A phenylalanine on one helix of the target, a STAS domain-containing protein from a Spirochaetota bacterium, lies in a largely hydrophobic surface beside the edge of a β-sheet. A 63-residue minibinder addresses this site with one strand and two helices. All structures and binding effects described here are computed predictions, and none has been measured.

Target sequence: MSFEVEILNLSFINKDKIDYETIVFYVTYPEKIDIETSRQLWVFLNTLINGGAKKIIIDLKKVSQIDSGGISTLISATKQIRKNNGDLVLARVNESILNILDVVRVGSFIKIFNTDVDAVQYFRYITI

Starting binder: VSRIFKLTLVIPLGLSPSQLLQLFRNAIRQLKKQKDDDDDDKKKQIIKFLKRMAKQVEKMMKQ

Structure prediction before any mutation:
Amino acid sequence: MSFEVEILNLSFINKDKIDYETIVFYVTYPEKIDIETSRQLWVFLNTLINGGAKKIIIDLKKVSQIDSGGISTLISATKQIRKNNGDLVLARVNESILNILDVVRVGSFIKIFNTDVDAVQYFRYITI
Amino acid sequence: VSRIFKLTLVIPLGLSPSQLLQLFRNAIRQLKKQKDDDDDDKKKQIIKFLKRMAKQVEKMMKQ
């Protein structure tokens, strides 16, 4: 089991220069996350953020179950990246996982996008 | 149509810090070997990021 990371350097056709980060980390969560693998994801996300990552998308398209460790990791990473003037968003959350996240009100804290395109476009437009 | 420069890493669960460090170093080496054209600045930015992430992993290994 593995997670996949796509490091995207977004280009602009329009040369209206704004001081903002162009690198987006697109992280695809694996199918099954238990509490031990959530710790390993935390180490990886913490490495990204301490390395200067400002734009992180967590894609949950493969996720059929998420435990409290996985939710805690997402919240903690979001708090940490926002301290560094960045953001973390979720993409492609199926209905069952969305219901779980709604119970704990994650959607009021972390933005959730229906598609990968929408999540990437959010980071194209935001000036961080 | 604009292009996105992309590097893909597959990160197995359970990597040791030394294995994760080697993964980042291999990614840097592969990017440096590519013959550059219009994407050179985009590659340099990603390499700089990978180097910083490798330094964070090295820091964890000393703890």

At the start, the binder's strand pairs with the target's N-terminal strand through backbone hydrogen bonds. Binder Ile11 and Phe24 meet the phenylalanine, target Phe44, while the binder's second helix lies across target Ile23, Phe25 and the stretch from Thr47 to Ala53. Mutations always refer to the binder, and each design is compared with the current lead, initially the starting binder.

## Design 1: positions 2 and 7

With p.Ser2Asn + p.Leu7Gln, computed binding is essentially unchanged, and the lead stays. Binder Asn2 touches target Phe12, where serine only grazed Ser11 and Arg124. Binder Gln7 keeps the backbone pairing with target Ile7, an interaction that needs no particular side chain.

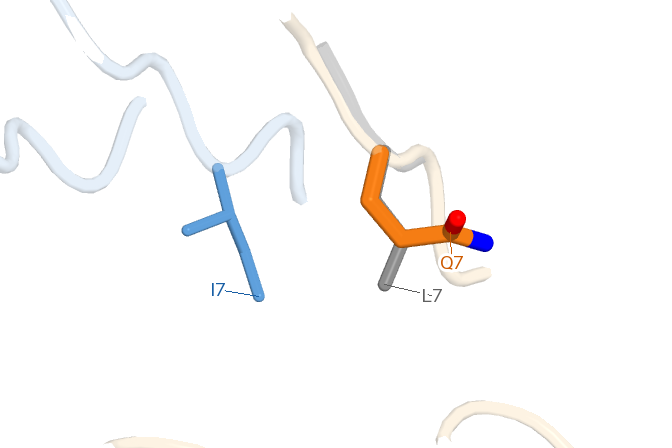
Binder p.Leu7Gln beside target Ile7, with the old side chain gray, the new one orange and target residues blue. Dashes in these pictures mark polar contacts in a single prediction; a bond that most other predictions lack is treated as absent in the text.

## Design 2: positions 13 and 49

The pair p.Leu13Phe + p.Phe49Met is predicted to improve binding and becomes the current lead. Binder Phe13 retains leucine's contacts with target Met1, Phe3 and Thr37 and adds Ser2, Pro30 and Gln40, so the ring plausibly fills this recess better. Binder Met49 covers less than phenylalanine did but still meets target Ile23, Phe25 and Gly52. Either mutation could supply the gain.

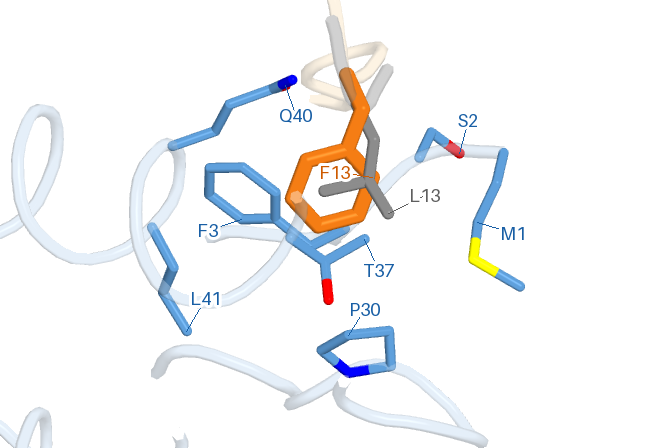
Binder p.Leu13Phe among target Met1, Phe3, Pro30, Thr37 and Gln40.

## Design 3: positions 9 and 53

Computed binding goes down sharply with p.Leu9Met + p.Met53His. Binder Met9 keeps its backbone pairing with target Val5 and adds side-chain contact. Binder His53 preserves methionine's contacts with target Phe25, Thr47, Leu48 and Gly51 and even hydrogen-bonds to the Leu48 backbone. Burying a polar ring in this greasy patch may cost more than the bond repays.

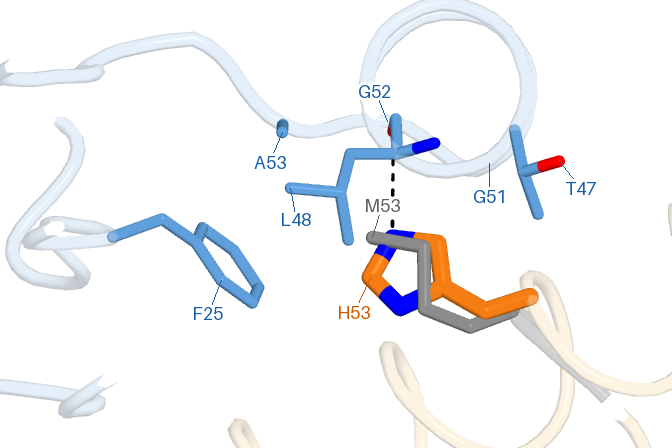
Binder p.Met53His near target Phe25, Thr47, Leu48 and Gly51.

## Design 4: positions 5 and 53

The combination p.Phe5Gln + p.Met53Tyr is expected to hurt binding severely. Binder Gln5 still pairs with target Asn9. Binder Tyr53 stays against target Phe25, Leu48 and Gly51 but loses Thr47, and the second helix gives up some contacts with target Asn9. A bulky ring may push that helix out of place, although the loss of binder Phe5 could also matter.

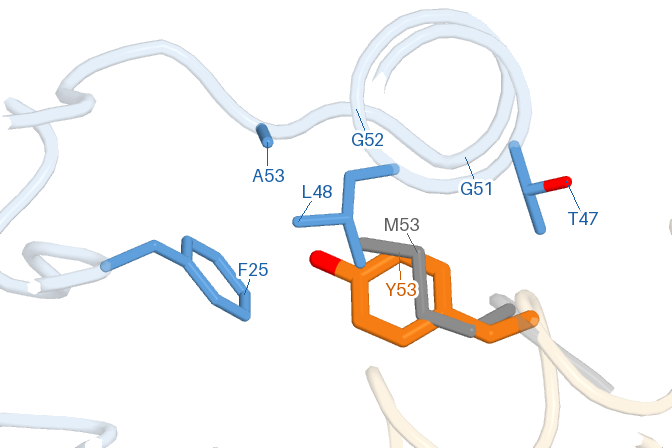
Binder p.Met53Tyr near target Phe25, Thr47, Leu48 and Gly51.

## Design 5: positions 10 and 50

Predicted binding holds level with p.Val10Glu + p.Leu50Val, leaving the lead in place. Binder Glu10 hydrogen-bonds to target Ser2, which valine only brushed, but such a bond probably competes with water. Binder position 50 is marginal to target Ile7 with either side chain.

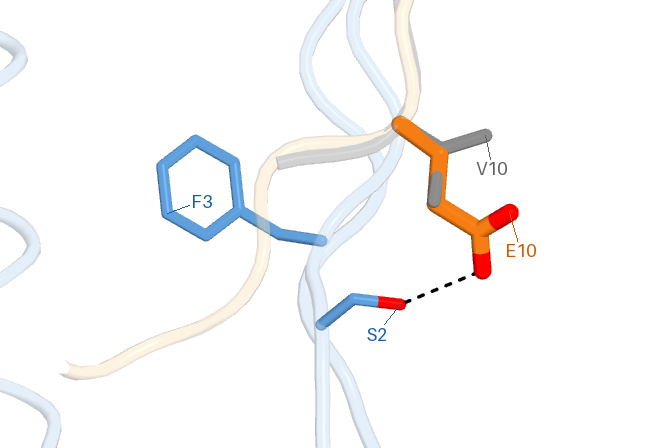
Binder p.Val10Glu beside target Ser2 and Phe3.

## Design 6: positions 13 and 50

The modelled interface deteriorates with p.Phe13Tyr + p.Leu50Val. Binder Tyr13 keeps target Met1 and hydrogen-bonds to Glu36, but abandons Ser2, Phe3, Pro30, Thr37 and Gln40. Binder Val50 makes no lasting contact. Since that valine was tolerated in design 5, the likelier cause is the hydroxyl drawing the ring out of its recess.

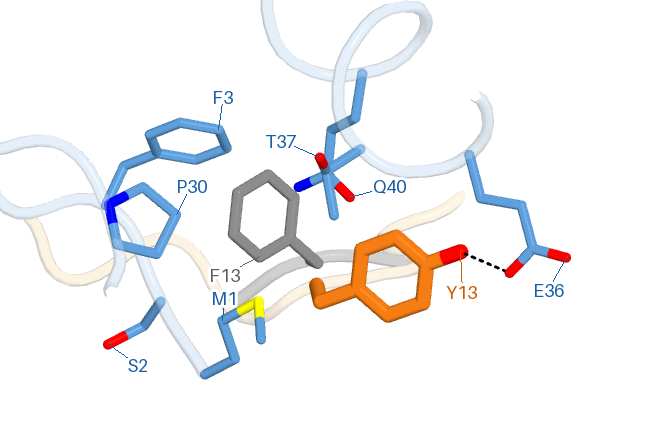
Binder p.Phe13Tyr with target Met1, Phe3, Pro30, Glu36, Thr37 and Gln40.

## Design 7: positions 53 and 57

Together, p.Met53Ser + p.Val57His are predicted to destabilize the complex. Binder Ser53 hydrogen-bonds to the backbone of target Thr47 but cannot reach Phe25, Leu48 or Gly51, presumably leaving the patch underfilled. Binder His57, like valine before it, only skims target Thr47.

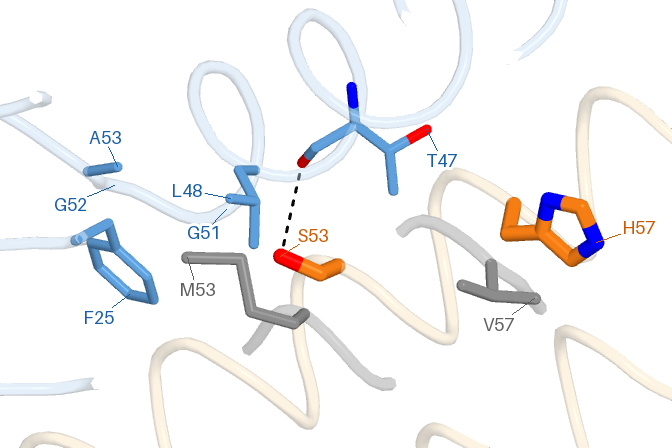
Binder p.Met53Ser and p.Val57His near target Phe25, Thr47, Leu48 and Gly51.

## Design 8: positions 11 and 41

The mutations p.Ile11Phe + p.Asp41Trp are predicted to impair binding. Binder Phe11 adds target Val5 to isoleucine's partners, Phe3 and Phe44, and binder Trp41 reaches target Ser11 where aspartate had no stable contact. Elsewhere, binder Gln45 loses its hydrogen bond to target Thr22. Crowding is possible, but the contacts do not clearly explain the decline.

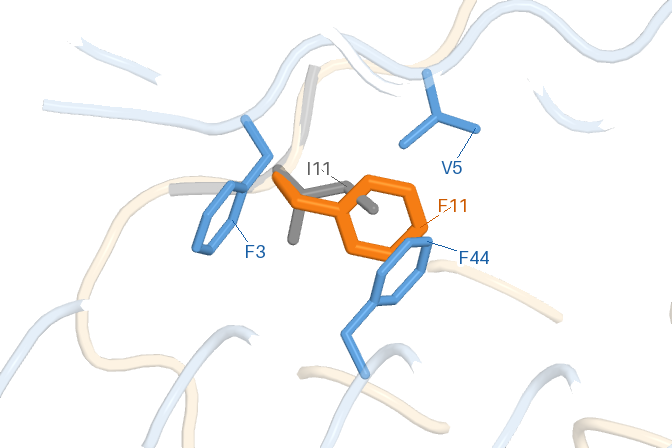
Binder p.Ile11Phe among target Phe3, Val5 and Phe44.

## Design 9: positions 2 and 56

For p.Ser2Gln + p.Gln56Tyr, computed binding hardly moves, so the lead is retained. Binder Gln2 keeps serine's hydrogen bond to target Arg124 and lies closer against it. Binder Tyr56 trades a hydrogen bond to the target's Asn50 backbone for one to Asn46, and contact with Gly51 for Thr47, apparently an even exchange.

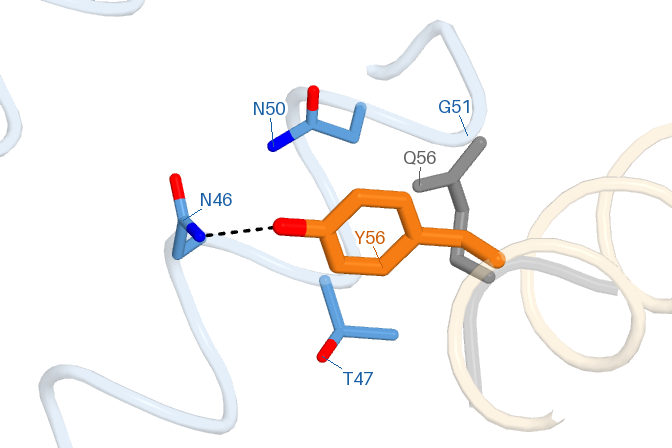
Binder p.Gln56Tyr beside target Asn46, Thr47, Asn50 and Gly51.

## Design 10: positions 6 and 42

Introducing p.Lys6Arg + p.Lys42Met is expected neither to help nor to hurt, and the lead stands. Binder Arg6 conserves the salt bridge to target Glu6. Binder Met42 reproduces lysine's backbone hydrogen bond to target Asn9 and its contacts with Asn9 and Ser11, suggesting that the charge at 42 contributes little.

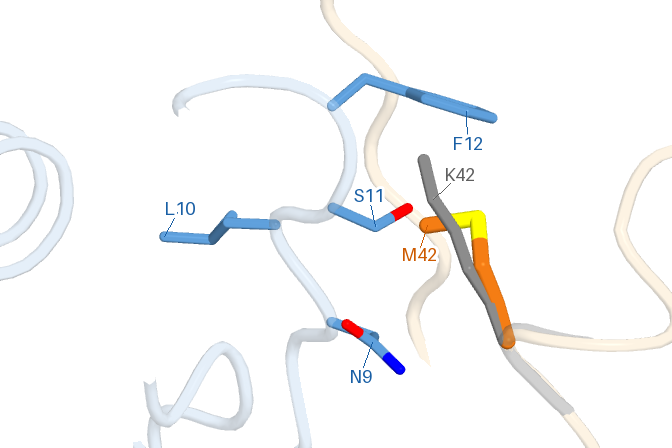
Binder p.Lys42Met beside target Asn9, Leu10, Ser11 and Phe12.

## Design 11: positions 45 and 49

With p.Gln45Leu + p.Met49Ile, the modelled interface deteriorates markedly. Binder Leu45 touches target Ile18 and Ile23 but cannot make glutamine's hydrogen bonds to Asn9 and Thr22. Binder Ile49 keeps target Ile23 and Phe25 while exchanging Gly52 for Ile7. Neighbouring contacts with target Asn9 and Ser11 also vanish, so Gln45 may anchor this end of the helix, though the β-branched isoleucine could share the blame.

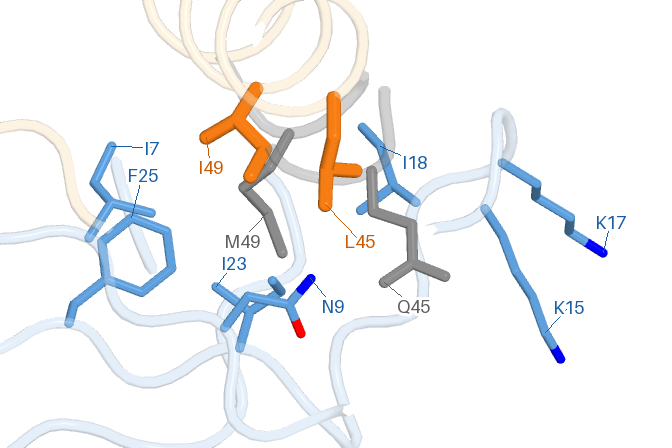
Binder p.Met49Ile and p.Gln45Leu near target Ile7, Asn9, Ile18, Ile23 and Phe25.

## Design 12: positions 3 and 52

A large drop in computed binding follows p.Arg3Tyr + p.Arg52Tyr. Binder Tyr3 settles against target Leu8, whereas arginine lay loosely by Asn9 and Ser11. Binder Tyr52 forfeits arginine's hydrogen bond to the target's Gly51 backbone. The binder's N-terminus finds target Asp116 and Val120 while binder Gln45 again loses its hydrogen bonds, which points to a shifted, less favourable pose.

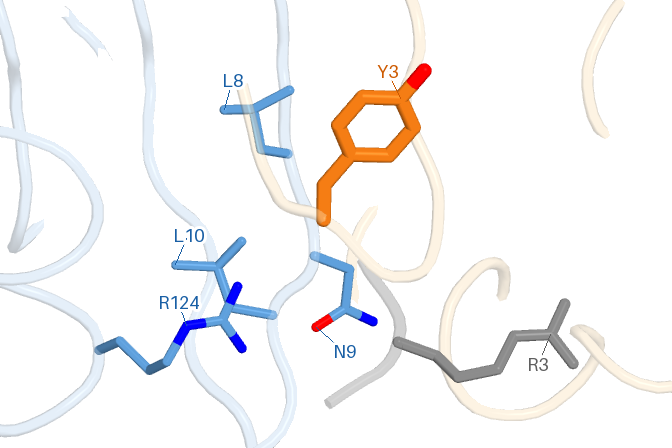
Binder p.Arg3Tyr near target Leu8, Asn9, Leu10 and Arg124, with the old binder laid onto the new pose.

## Design 13: positions 17 and 53

The pair p.Pro17Leu + p.Met53Leu is predicted to stabilize the complex and is carried forward as the current lead. Binder Leu53 lets go of target Thr47 but keeps Phe25, Leu48 and Gly51, and its compact, nonpolar side chain plausibly suits them. Binder Leu17 only grazes target Val43, yet nearby binder Leu20 now reaches target Phe44, perhaps because the first helix settles differently without proline. The two contributions cannot be separated.

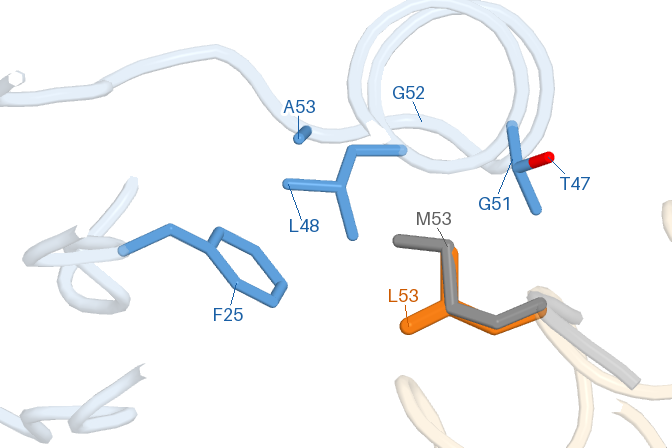
Binder p.Met53Leu near target Phe25, Thr47, Leu48 and Gly51.

## Design 14: positions 7 and 10

No appreciable change in binding is predicted for p.Leu7Gln + p.Val10Ile, and neither is adopted. Binder Gln7 keeps the backbone pairing with target Ile7 but loses leucine's side-chain contact, which binder Leu50 may replace as it meets Ile7. Binder Ile10 gains contact with target Glu4 to no evident benefit.

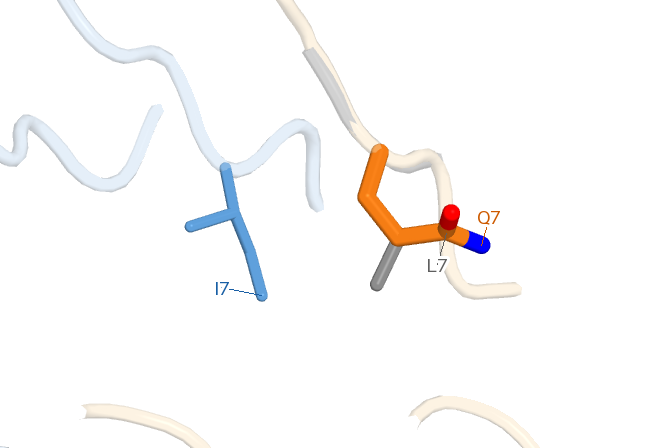
Binder p.Leu7Gln beside target Ile7.

## Design 15: positions 15 and 53

The combination p.Leu15Ile + p.Leu53His is predicted to impair binding greatly. Binder Ile15 scarcely reaches target Gln40, and leucine had no lasting contact there. Binder His53 matches leucine's contacts and again hydrogen-bonds to the target's Leu48 backbone. A second steep decline with a different companion mutation strengthens the inference that histidine is too polar for this patch.

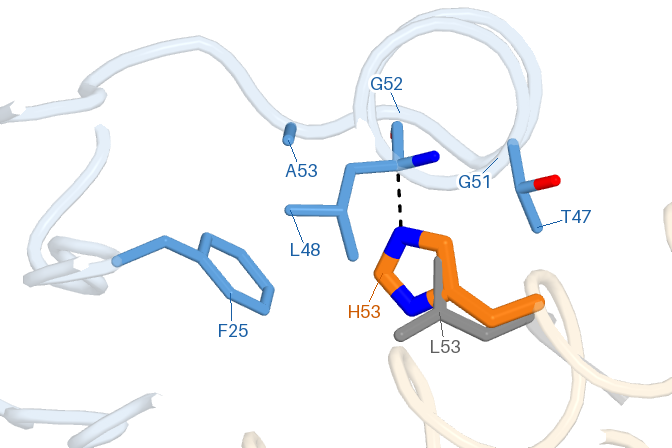
Binder p.Leu53His near target Phe25, Thr47, Leu48 and Gly51.

## Design 16: positions 7 and 60

Computed binding stays about the same with p.Leu7Gln + p.Met60Glu, as does the lead. Binder Gln7 again retains only its backbone pairing with target Ile7, which binder Leu9 and Leu50 now touch. Binder Glu60 replaces methionine's nonpolar contact with target Thr47 by a hydrogen bond, suggesting that this rim accepts either chemistry.

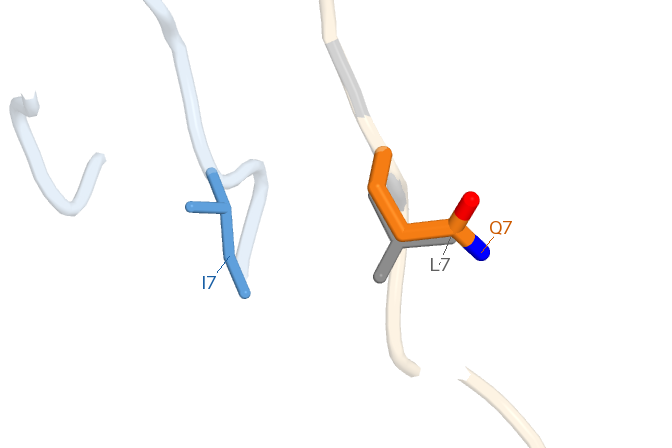
Binder p.Leu7Gln next to target Ile7.

## Design 17: positions 6 and 11

The modelled interface is no better or worse with p.Lys6Arg + p.Ile11Val, and the lead is kept. Binder Arg6 maintains the salt bridge to target Glu6, and the smaller Val11 still reaches target Phe3 and Phe44. Binder Arg52 loses its hydrogen bond to target Gly51 without apparent cost, so that bond alone is unlikely to explain design 12.

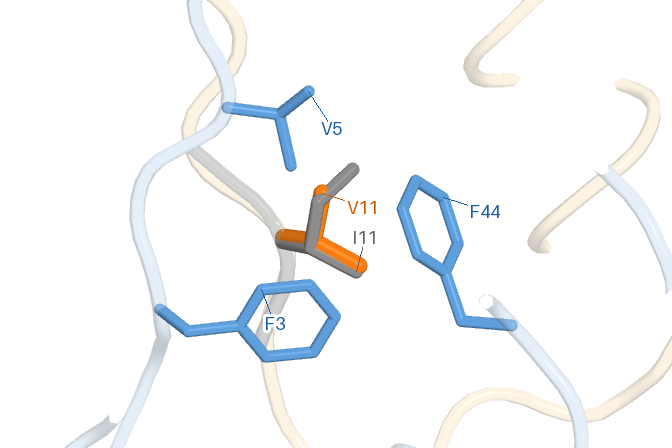
Binder p.Ile11Val among target Phe3, Val5 and Phe44.

## What the target asks of a binder

The best binder overall is design 13, which carries p.Leu13Phe + p.Pro17Leu + p.Phe49Met + p.Met53Leu. Its interface is predicted with confidence, and its computed binding exceeds that of the start.

Final binder: VSRIFKLTLVIPFGLSLSQLLQLFRNAIRQLKKQKDDDDDDKKKQIIKMLKRLAKQVEKMMKQ

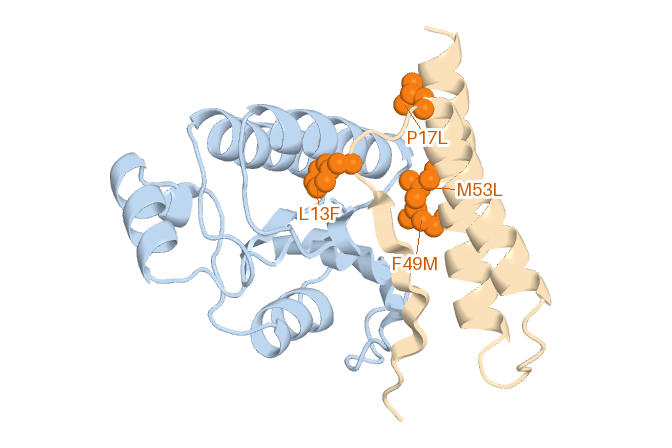
The final complex, with the target pale blue, the binder pale orange and the side chains that differ from the start as orange spheres.

The predictions favor a binder strand paired with the target's sheet edge through positions 5, 7, 9 and 11, with lysine or arginine at 6 facing target Glu6. They favor phenylalanine at binder 13, in the recess by target Phe3 and Pro30, and isoleucine or valine at 11, which joins binder Leu20 and Phe24 around target Phe44. Leucine at 17 accompanies this arrangement. On the second helix, they favor glutamine at 45 to hydrogen-bond with target Asn9 and Thr22, methionine at 49 over target Ile23 and Phe25, and a medium-sized nonpolar residue, preferably leucine, at 53 against target Phe25 and Leu48. Binder positions 2, 7, 10, 42, 56 and 60 appear tolerant of side-chain changes.

Because mutations came in pairs, each preference remains an inference. The predictions argue most consistently against histidine, tyrosine or serine at binder 53, and more tentatively against tyrosine at 13, phenylalanine at 11, replacing both Arg3 and Arg52 with tyrosine, and any change that breaks the hydrogen bonds of binder Gln45.